# A nanobody interface with the endoribonuclease YbeY

The site on the endoribonuclease YbeY posed a mixed chemical problem. Aromatic and aliphatic side chains lay among acidic groups, beside a glycine-rich loop with exposed backbone. A binder had to cover the nonpolar surface while compensating any polar groups that it removed from water. Here the binder was a 121-residue nanobody (VHH). All structures and binding effects were predicted by computation, and none was measured.

Target sequence: MIQVRNWTRQILLLQKFENGEVNVIFVNNRRIRDYNRDYRKIDRATDVLSFPMREGFGGDLHPDFLGDVMISLEMTEAEAKSYARAMDEQLLILLIHGILHLMGYDHEGSEAEEKKMIRRERFILKKIQDRSRGI

Starting nanobody sequence: QVQLQESGGGLVQAGGSLRLSCTYSGQTFNIAAMGWFRQAPGKERETVATILGPSGYTQYADAVKGRFTISRDNAKDTVYLEMNSLKPEDTAVYYCASGSYIRGTLKPTNWGQGTQVTVSS

Modelled complex:
């Protein structure tokens, strides 16, 4: 997944955290449902889960490690078809969402926090897509 | 609730090796992190090594990097700390801890009782 690595670096650069480290894990719907139930207490499949790890456990041993982003490829494919998008575009959208969540954005908080996250997601997506086209 | 039990401490000469074990039980599927910590007499508890998240990402304190290895065996519900090239300054009580998410933040939630490691010169 060379493209996911390149996208991750671009997202982190745009977020002014170019030294950051993120692990991206691809799973099926059953696996991500198990993690969603166990860690979020929501017993259903989801498209992306974030496991923020920058603070809290272990002091400052890992100041540049942001955490894990877990993505269901099954749900990514289904959503890509549903929205009439390329698989790669849908995957990028979920990756941006997951990384912003590692960085503390909260789409389930206030309406203001949700709008802030959506605006940032759209900005990052556009910048990465424009770079791919040479603009 | 998660319960943690350390073992494997003892007295060893400088340059020697020890392996610490921490067996965890209870609601272990909620464990998002495991770590080893140590406290020498008169000093604050410090982080030695951690193993984090579904990925199993590992980190080490600078003082132990290259000498200590943290690992996890989920089949045995056990996390290990392999300690090589031990030095007198590694003398401490070593604690195992587990971490879980509390309102989205990874926090230490359970601690073992500790095991003494003594490294003689």
């Amino acid at each position: 997944m060379i493209q996911v690595r390149n996208w991750t670096r671009q997202i982190l650069l745009l977020q002014k955290f170019e030294n950051g480290e993120v692990n991206v894990i691809f799973v099926n719907n059953r696996r991500i449902r198990d993690y969603n139930r166990d860690y979020r207490k929501i017993d259903r499949a989801t498209d992306v889960l974030s496991f923020p790890m920058r603070e809290g456990f272990g002091g400052d041993l890992h100041p540049d490690f942001l955490g894990d982003v877990m993505i269901s490829l099954e749900m990514t494919e289904a959503e890509a078809k549903s929205y009439a998008r390329a698989m790669d575009e849908q995957l990028l959208i979920l990756l941006i969402h997951g990384i912003l969540h590692l960085m503390g954005y909260d789409h389930e908080g206030s309406e203001a926090e949700e709008k802030k996250m959506i605006r940032r997601e759209r900005f990052i997506l556009k910048k990465i897509q424009d770079r791919s086209r040479g603009i | 609730q998660v319960q943690l039990q350390e073992s494997g401490g003892g007295l060893v000469q400088a340059g020697g090796s020890l392996r610490l074990s921490c067996t965890y039980s209870g609601q272990t599927f909620n464990i998002a992190a495991m770590g080893w910590f140590r406290q020498a007499p008169g000093k604050e508890r410090e982080t030695v090594a951690t193993i984090l998240g579904p990925s199993g990402y590992t980190q080490y304190a600078d003082a132990v990097k290259g000498r200590f290895t943290i690992s996890r065996d989920n089949a045995k519900d056990t996390v290990y700390l392999e300690m090589n090239s031990l030095k007198p300054e590694d003398t401490a009580v070593y604690y195992c801890a587990s971490g879980s998410y509390i309102r989205g933040t990874l926090k230490p939630t359970n601690w073992g009782q500790g095991t003494q490691v003594t490294v003689s010169s």

Residues were numbered sequentially along each chain, without an antibody numbering scheme. In the starting model, all three complementarity-determining regions (CDRs) and part of the framework converged on target Phe57. CDR1 also met the helix bearing target Asp38 and Tyr39, while CDR2 reached target strand residues including Asn23, Phe51 and Asp68. A script chose the mutations, and each design was compared with the parent, meaning the best design up to that point.

## CDR2 and CDR3 against the target's strands and loops

The mutation p.Gly53Tyr placed a large ring in CDR2, where glycine had only grazed target Met53 and Asp68. Predicted affinity for the target was greatly reduced. The tyrosine made marginal contact with target Tyr35, while binder Thr47 lost target Gly58 and binder Leu52 lost target Phe57. There was probably too little room for the ring without a shift of the binder.

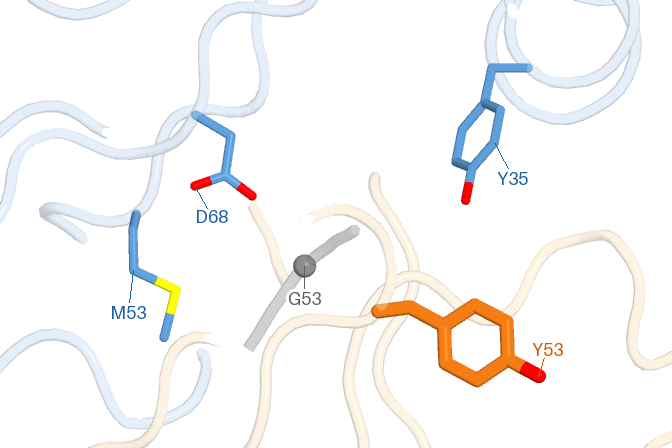
Close-up of p.Gly53Tyr, with the old side chain in gray, the new one in orange, and target Tyr35, Met53 and Asp68 in blue. These views use one predicted model apiece and draw its polar contacts as dashes; the text counts only contacts that most of the models share.

Further along CDR2, p.Tyr57Val replaced a residue that hydrogen-bonded to target Glu21 and lay against both Glu21 and Phe65. The binder bearing it was predicted to engage the target about as tightly as the parent, which was retained. Valine kept only the Phe65 contact, and binder Thr47 parted from target Gly58. The tyrosine's hydrogen bond apparently contributed little.

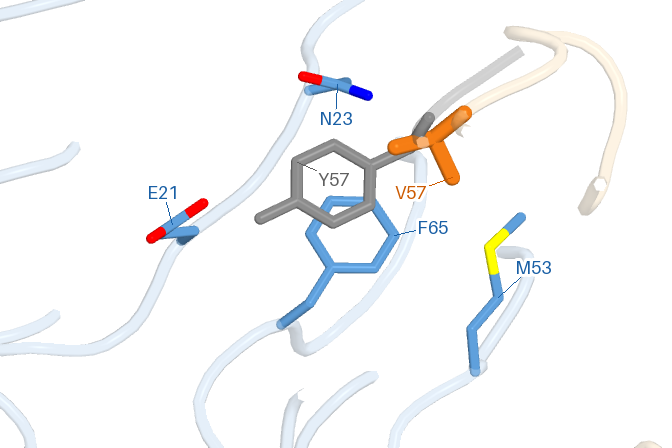
The p.Tyr57Val site with target Glu21, Asn23, Met53 and Phe65.

In CDR3, p.Tyr101Arg replaced a tyrosine that rested on target Tyr39, Phe51 and Pro52 and hydrogen-bonded to the backbone of the latter two. It left the modelled hold on the target about as it was and was not carried forward. Arginine found no stable partner. CDR1 lost its earlier contacts with target Asp38 and Tyr39, but binder Ile31 settled against target Tyr35, Tyr39 and Phe51, possibly compensating for the missing ring.

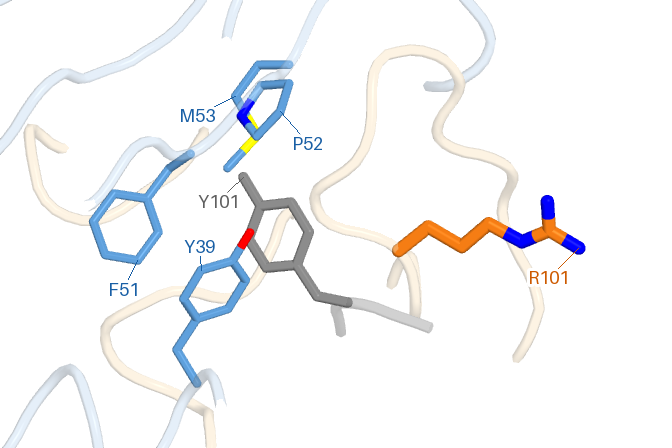
The p.Tyr101Arg site with target Tyr39, Phe51, Pro52 and Met53.

The next design combined p.Thr50Tyr in CDR2 with p.Leu106Pro in CDR3. Both original residues touched target Phe57, and the leucine also contacted target Met53 and shared a main-chain hydrogen bond with Phe57. With these swapped in, the nanobody ended up a far weaker predicted binder. No reliable bound arrangement emerged. Proline lacks an amide hydrogen and restricts the backbone, and tyrosine could have crowded Phe57, so either might have been responsible.

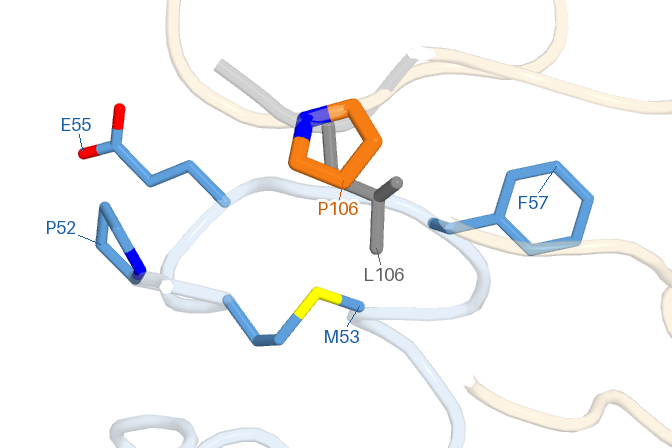
The p.Leu106Pro site with target Pro52, Met53, Glu55 and Phe57.

The CDR2 mutation p.Gln59Leu altered a residue lying against target Leu61 and His62. As modelled, it was a loss for binding. Leucine kept both neighbors and added target Phe65, and binder Tyr57 reached target Asn23. However, binder Thr47 and Leu52 lost target Gly58 and Phe57, respectively, which may have outweighed the added nonpolar contact.

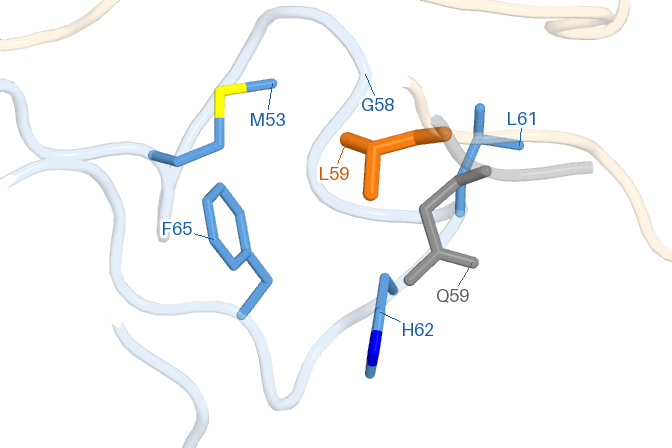
The p.Gln59Leu site with target Met53, Gly58, Leu61, His62 and Phe65.

Also in CDR2, p.Leu52Arg was paired with p.Pro54Val. The leucine had contacted target Met53, Phe57 and Phe65, and the proline had nestled among target Tyr35, Phe51, Asp68 and Met70. Computed affinity after the two mutations fell sharply. The binder could not be placed with confidence. Removing the proline ring may have disturbed the loop's shape, although this design did not separate the two effects.

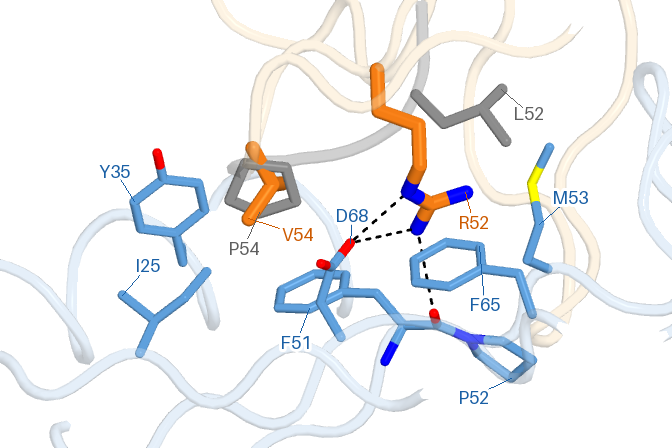
The p.Pro54Val and p.Leu52Arg sites with target Ile25, Tyr35, Phe51, Pro52, Met53, Phe65 and Asp68.

In CDR3, p.Gly104Ile and p.Pro108Ser changed a glycine that brushed target Pro52 and a proline that leaned on target Phe57. This binder was expected to engage the target about as tightly as the parent, and neither mutation was kept. Each new residue reproduced its predecessor's contact, although binder Thr47 lost target Gly58. Both positions seemed to tolerate some variation.

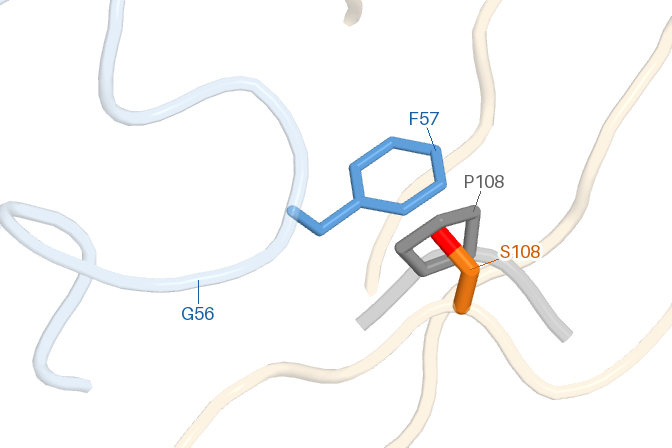
The p.Pro108Ser site with target Gly56 and Phe57.

Another design joined p.Ala33Phe, at a CDR1 residue touching target Phe57, with p.Tyr101Phe, which removed the hydroxyl from the CDR3 residue bonded to the backbone of target Phe51 and Pro52. Together they left the predicted hold far looser than the parent's. The complex was too uncertain for contacts to be assigned. Crowding at Phe57 and lost hydrogen bonding were both plausible causes.

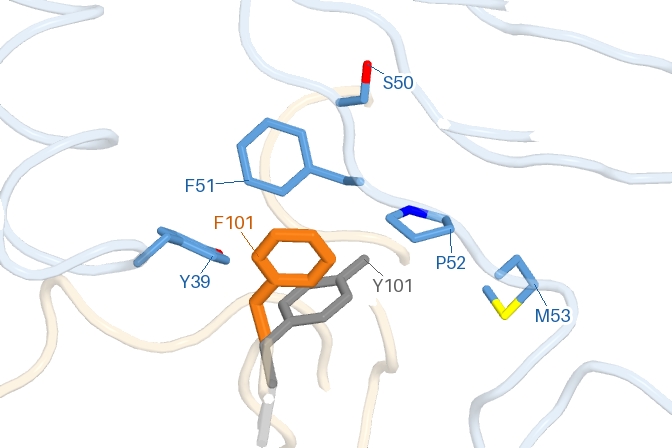
The p.Tyr101Phe site with target Tyr39, Ser50, Phe51, Pro52 and Met53.

## The CDR1 edge and the CDR2 face

The mutations p.Phe29Trp and p.Leu52Arg were made together. The CDR1 phenylalanine had rested on target Asp38, and the CDR2 leucine on target Met53, Phe57 and Phe65. With both swapped in, the nanobody became a stronger predicted binder and the new parent.

Tryptophan retained the Asp38 contact. Arginine hydrogen-bonded to the backbone of target Met53 and Phe57 and lay along those residues and Gly58. Binder Thr47 exchanged target Gly58 for a hydrogen bond to target Asp60, and binder Pro54 gained target Ile25. Arginine's donor groups suit exposed loop carbonyls, offering a plausible explanation, but neither mutation was tested alone.

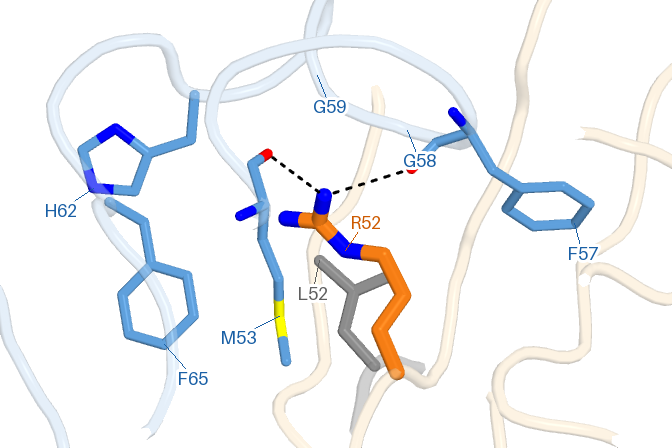
The p.Leu52Arg site with target Met53, Phe57, Gly58, Gly59, His62 and Phe65.

On this parent, p.Gly53Arg replaced the CDR2 glycine that lightly touched target Met53 and Asp68. In the prediction, it amounted to a large loss for binding. The new side chain only skimmed target Tyr35, Tyr39 and Asp68. Binder Arg52 gave up its bonds to the target's Met53 and Phe57 backbone, turning instead to the Phe51 backbone, Phe65 and a salt bridge with Asp68. As with tyrosine, bulk at this position appeared to displace neighboring contacts.

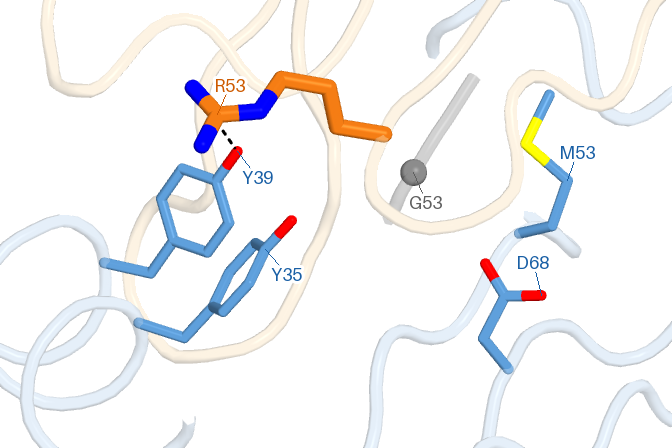
The p.Gly53Arg site with target Tyr35, Tyr39, Met53 and Asp68.

Next, p.Met34Arg in CDR1 accompanied p.Tyr57Arg in CDR2. The methionine had scarcely reached target Phe57, and in this parent the tyrosine lay against target His62 and Phe65. Predicted affinity improved, and both mutations were carried forward. Binder Arg57 formed a salt bridge with target Glu21 and kept the Phe65 contact, whereas binder Arg34 remained marginal. Charge pairing was the more visible explanation, though a contribution from Arg34 could not be excluded.

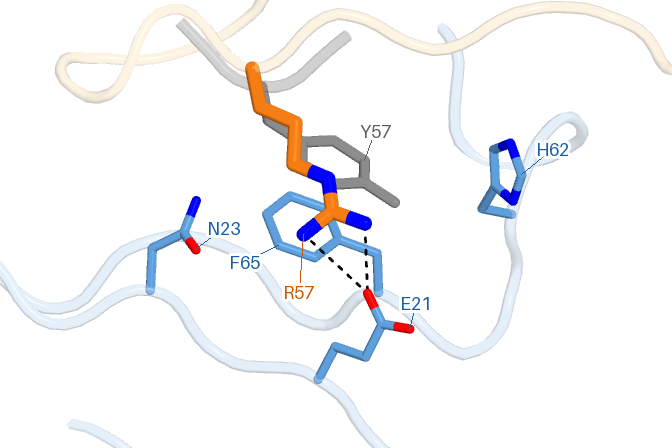
The p.Tyr57Arg site with target Glu21, Asn23, His62 and Phe65.

The mutation p.Trp29Ala removed the CDR1 ring that lay on target Asp38. The binder bearing it was predicted to engage the target more tightly than the parent, and replaced it. Alanine made only glancing contact with target Asp38 and Tyr39. The contacts did not explain the gain, but the result suggested that a large aromatic group was unnecessary here.

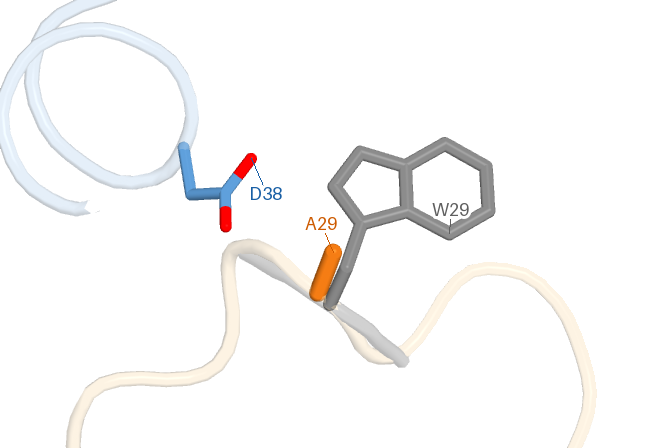
The p.Trp29Ala site with target Asp38.

## The pocket around target Phe57

In CDR1, the reversion p.Arg34Met was combined with p.Gly35Lys, at two positions that had only brushed target Phe57. The pair left the computed hold much looser than the parent's. Methionine stayed marginal and lysine pressed against Phe57, while binder Phe37, Thr50 and Arg52 all lost their packing with it. Arg52 gained a bond to the backbone of target Gly58. Lysine probably intruded into the space for the ring, although the reversion may also have mattered.

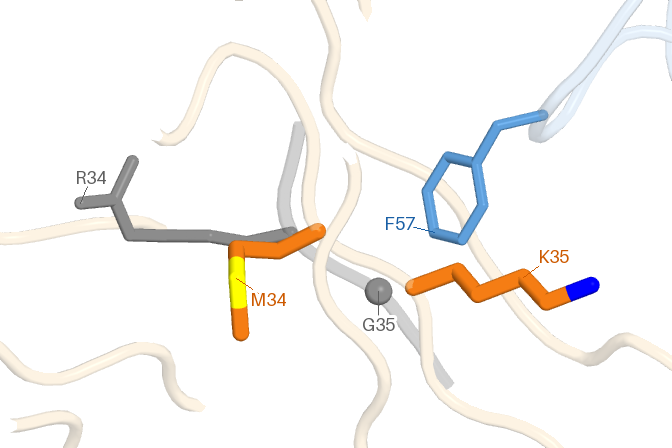
The p.Gly35Lys and p.Arg34Met sites with target Phe57.

The mutations p.Arg52Lys and p.Pro108Arg changed the CDR2 arginine bonded to the target's Met53 and Phe57 backbone and the CDR3 proline beside that same Phe57. Swapping them in produced a weaker predicted binder. Lysine preserved the backbone bonds but lost contact with target Gly58, and binder Arg108 still touched Phe57. The smaller head group of lysine, or a flexible charged residue in place of proline, could have accounted for the decline.

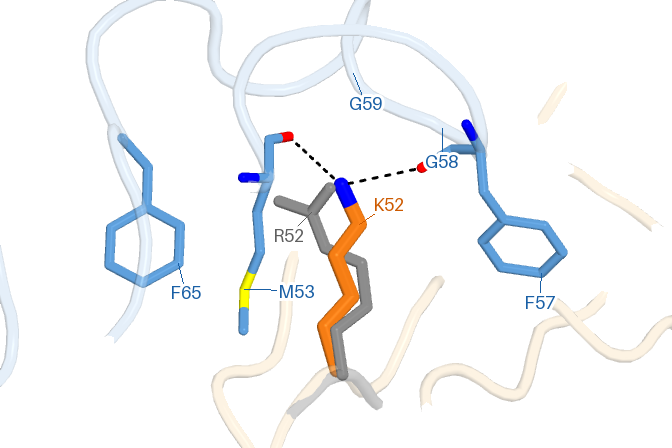
The p.Arg52Lys site with target Met53, Phe57, Gly58, Gly59 and Phe65.

In CDR2, p.Thr50Leu enlarged a side chain that sat against target Phe57. By the model's account, this was a loss for binding. Leucine contacted target Phe57 and Leu61, and binder Trp111 also reached Phe57, but binder Arg52 no longer lay against it. The extra bulk may have reseated the ring less favorably, consistent with the earlier design containing p.Thr50Tyr.

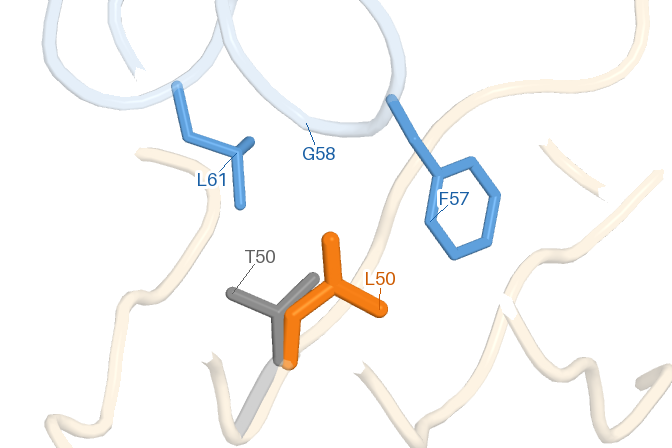
The p.Thr50Leu site with target Phe57, Gly58 and Leu61.

## The surface around target Phe51

The mutation p.Tyr101Arg was repeated on the current parent, where the tyrosine lay against target Phe51 and Pro52 and bonded to their backbone. Predicted affinity was greatly reduced, and no dependable placement was found. The same mutation had been roughly neutral in the starting nanobody. CDR1, since mutated, was perhaps no longer able to compensate, although this was not tested directly.

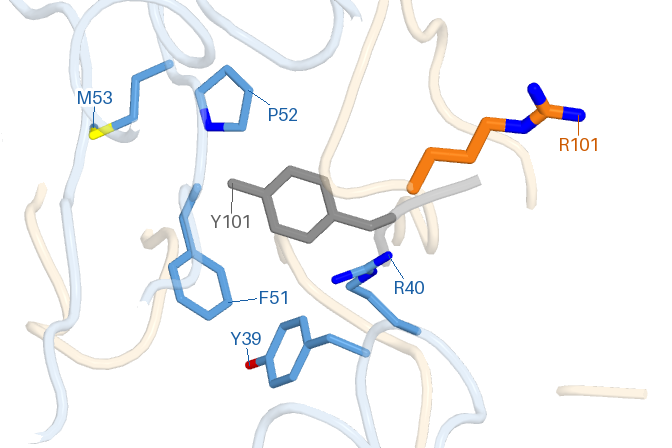
The p.Tyr101Arg site with target Tyr39, Arg40, Phe51, Pro52 and Met53.

The pair p.Pro54Arg and p.Leu106Tyr replaced the CDR2 proline surrounded by target Ile25, Tyr35, Phe51, Asp68 and Met70, and the CDR3 leucine that touched and bonded to target Phe57. This binder was predicted to engage the target far less tightly than the parent. Its bound position remained uncertain. A long charged residue probably suited the proline's largely nonpolar niche poorly, but the tyrosine could also have interfered.

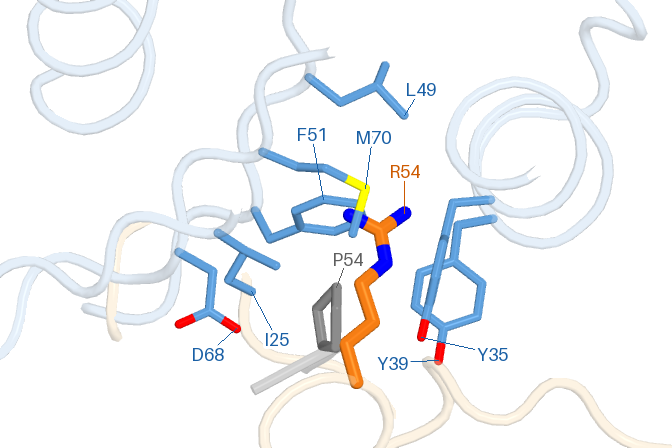
The p.Pro54Arg variant overlaid on the earlier design's pose, with target Ile25, Tyr35, Tyr39, Leu49, Phe51, Asp68 and Met70.

The mutation p.Ser55Asn was combined with p.Tyr101Val. The CDR2 serine had hydrogen-bonded to target Asn23 and Asp68, and the CDR3 tyrosine to the backbone of target Phe51 and Pro52. The changes left the expected hold far looser, with no trustworthy model of the complex. Valine lacked the tyrosine's reach and hydroxyl, and asparagine may have fitted the serine's polar site poorly, but their effects could not be separated.

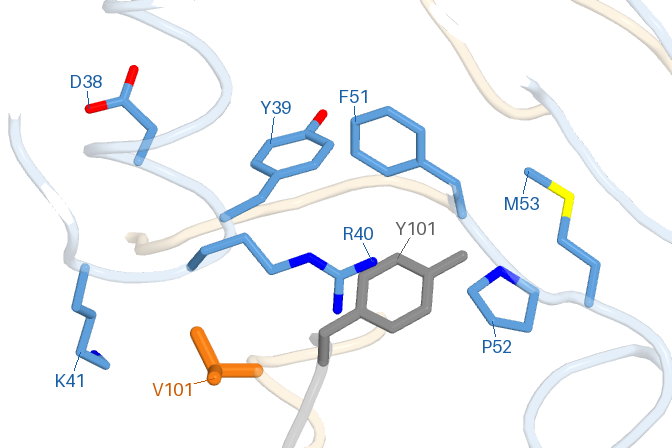
The p.Tyr101Val variant overlaid on the earlier design's pose, with target Asp38, Tyr39, Arg40, Lys41, Phe51, Pro52 and Met53.

## The interface as a whole

The best design was the one produced by p.Trp29Ala. Relative to the starting nanobody it carried p.Phe29Ala, p.Met34Arg, p.Leu52Arg and p.Tyr57Arg. Its predicted binding was far stronger, and its interface was modelled with confidence.

Final nanobody sequence: QVQLQESGGGLVQAGGSLRLSCTYSGQTANIAARGWFRQAPGKERETVATIRGPSGRTQYADAVKGRFTISRDNAKDTVYLEMNSLKPEDTAVYYCASGSYIRGTLKPTNWGQGTQVTVSS

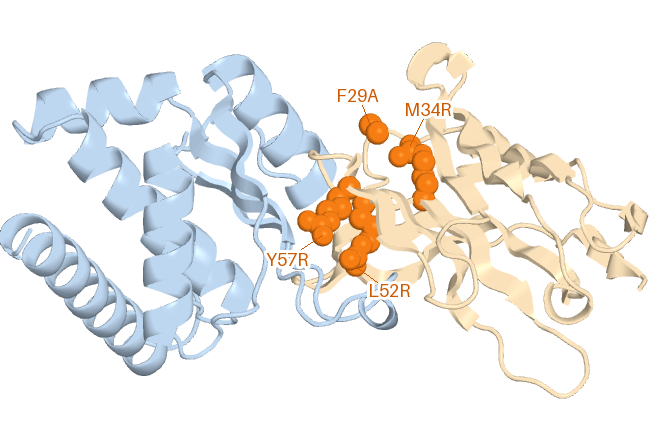
The whole final complex, with the target in pale blue, the binder in pale orange, and side chains that differ from the start as orange spheres.

The predictions favored a binder that enclosed target Phe57 with Ala33, Phe37, Thr50, Arg52, Ala97, Leu106 and Pro108, while keeping binder positions 33, 35 and 50 small. They also favored hydrogen bonds to exposed target backbone, supplied by arginine at binder position 52, tyrosine at 101, and the main chain of Ile31 and Leu106. In CDR2, the preferred arrangement had glycine at 53, a compact proline at 54 against the nonpolar patch around target Phe51, serine at 55 bonded to target Asn23 and Asp68, arginine at 57 opposite target Glu21, and glutamine rather than leucine at 59. At binder position 29, alanine was preferred to tryptophan.

The predictions argued against bulk at binder position 53, crowding around target Phe57, and replacing binder Tyr101 once the other mutations were in place. Designs that replaced binder Ala33, Gly35, Pro54, Ser55 or Leu106 also fared poorly, though each carried a second mutation. Added nonpolar contact did not help predicted binding when it came at the expense of the existing fit to the target's glycine-rich loop.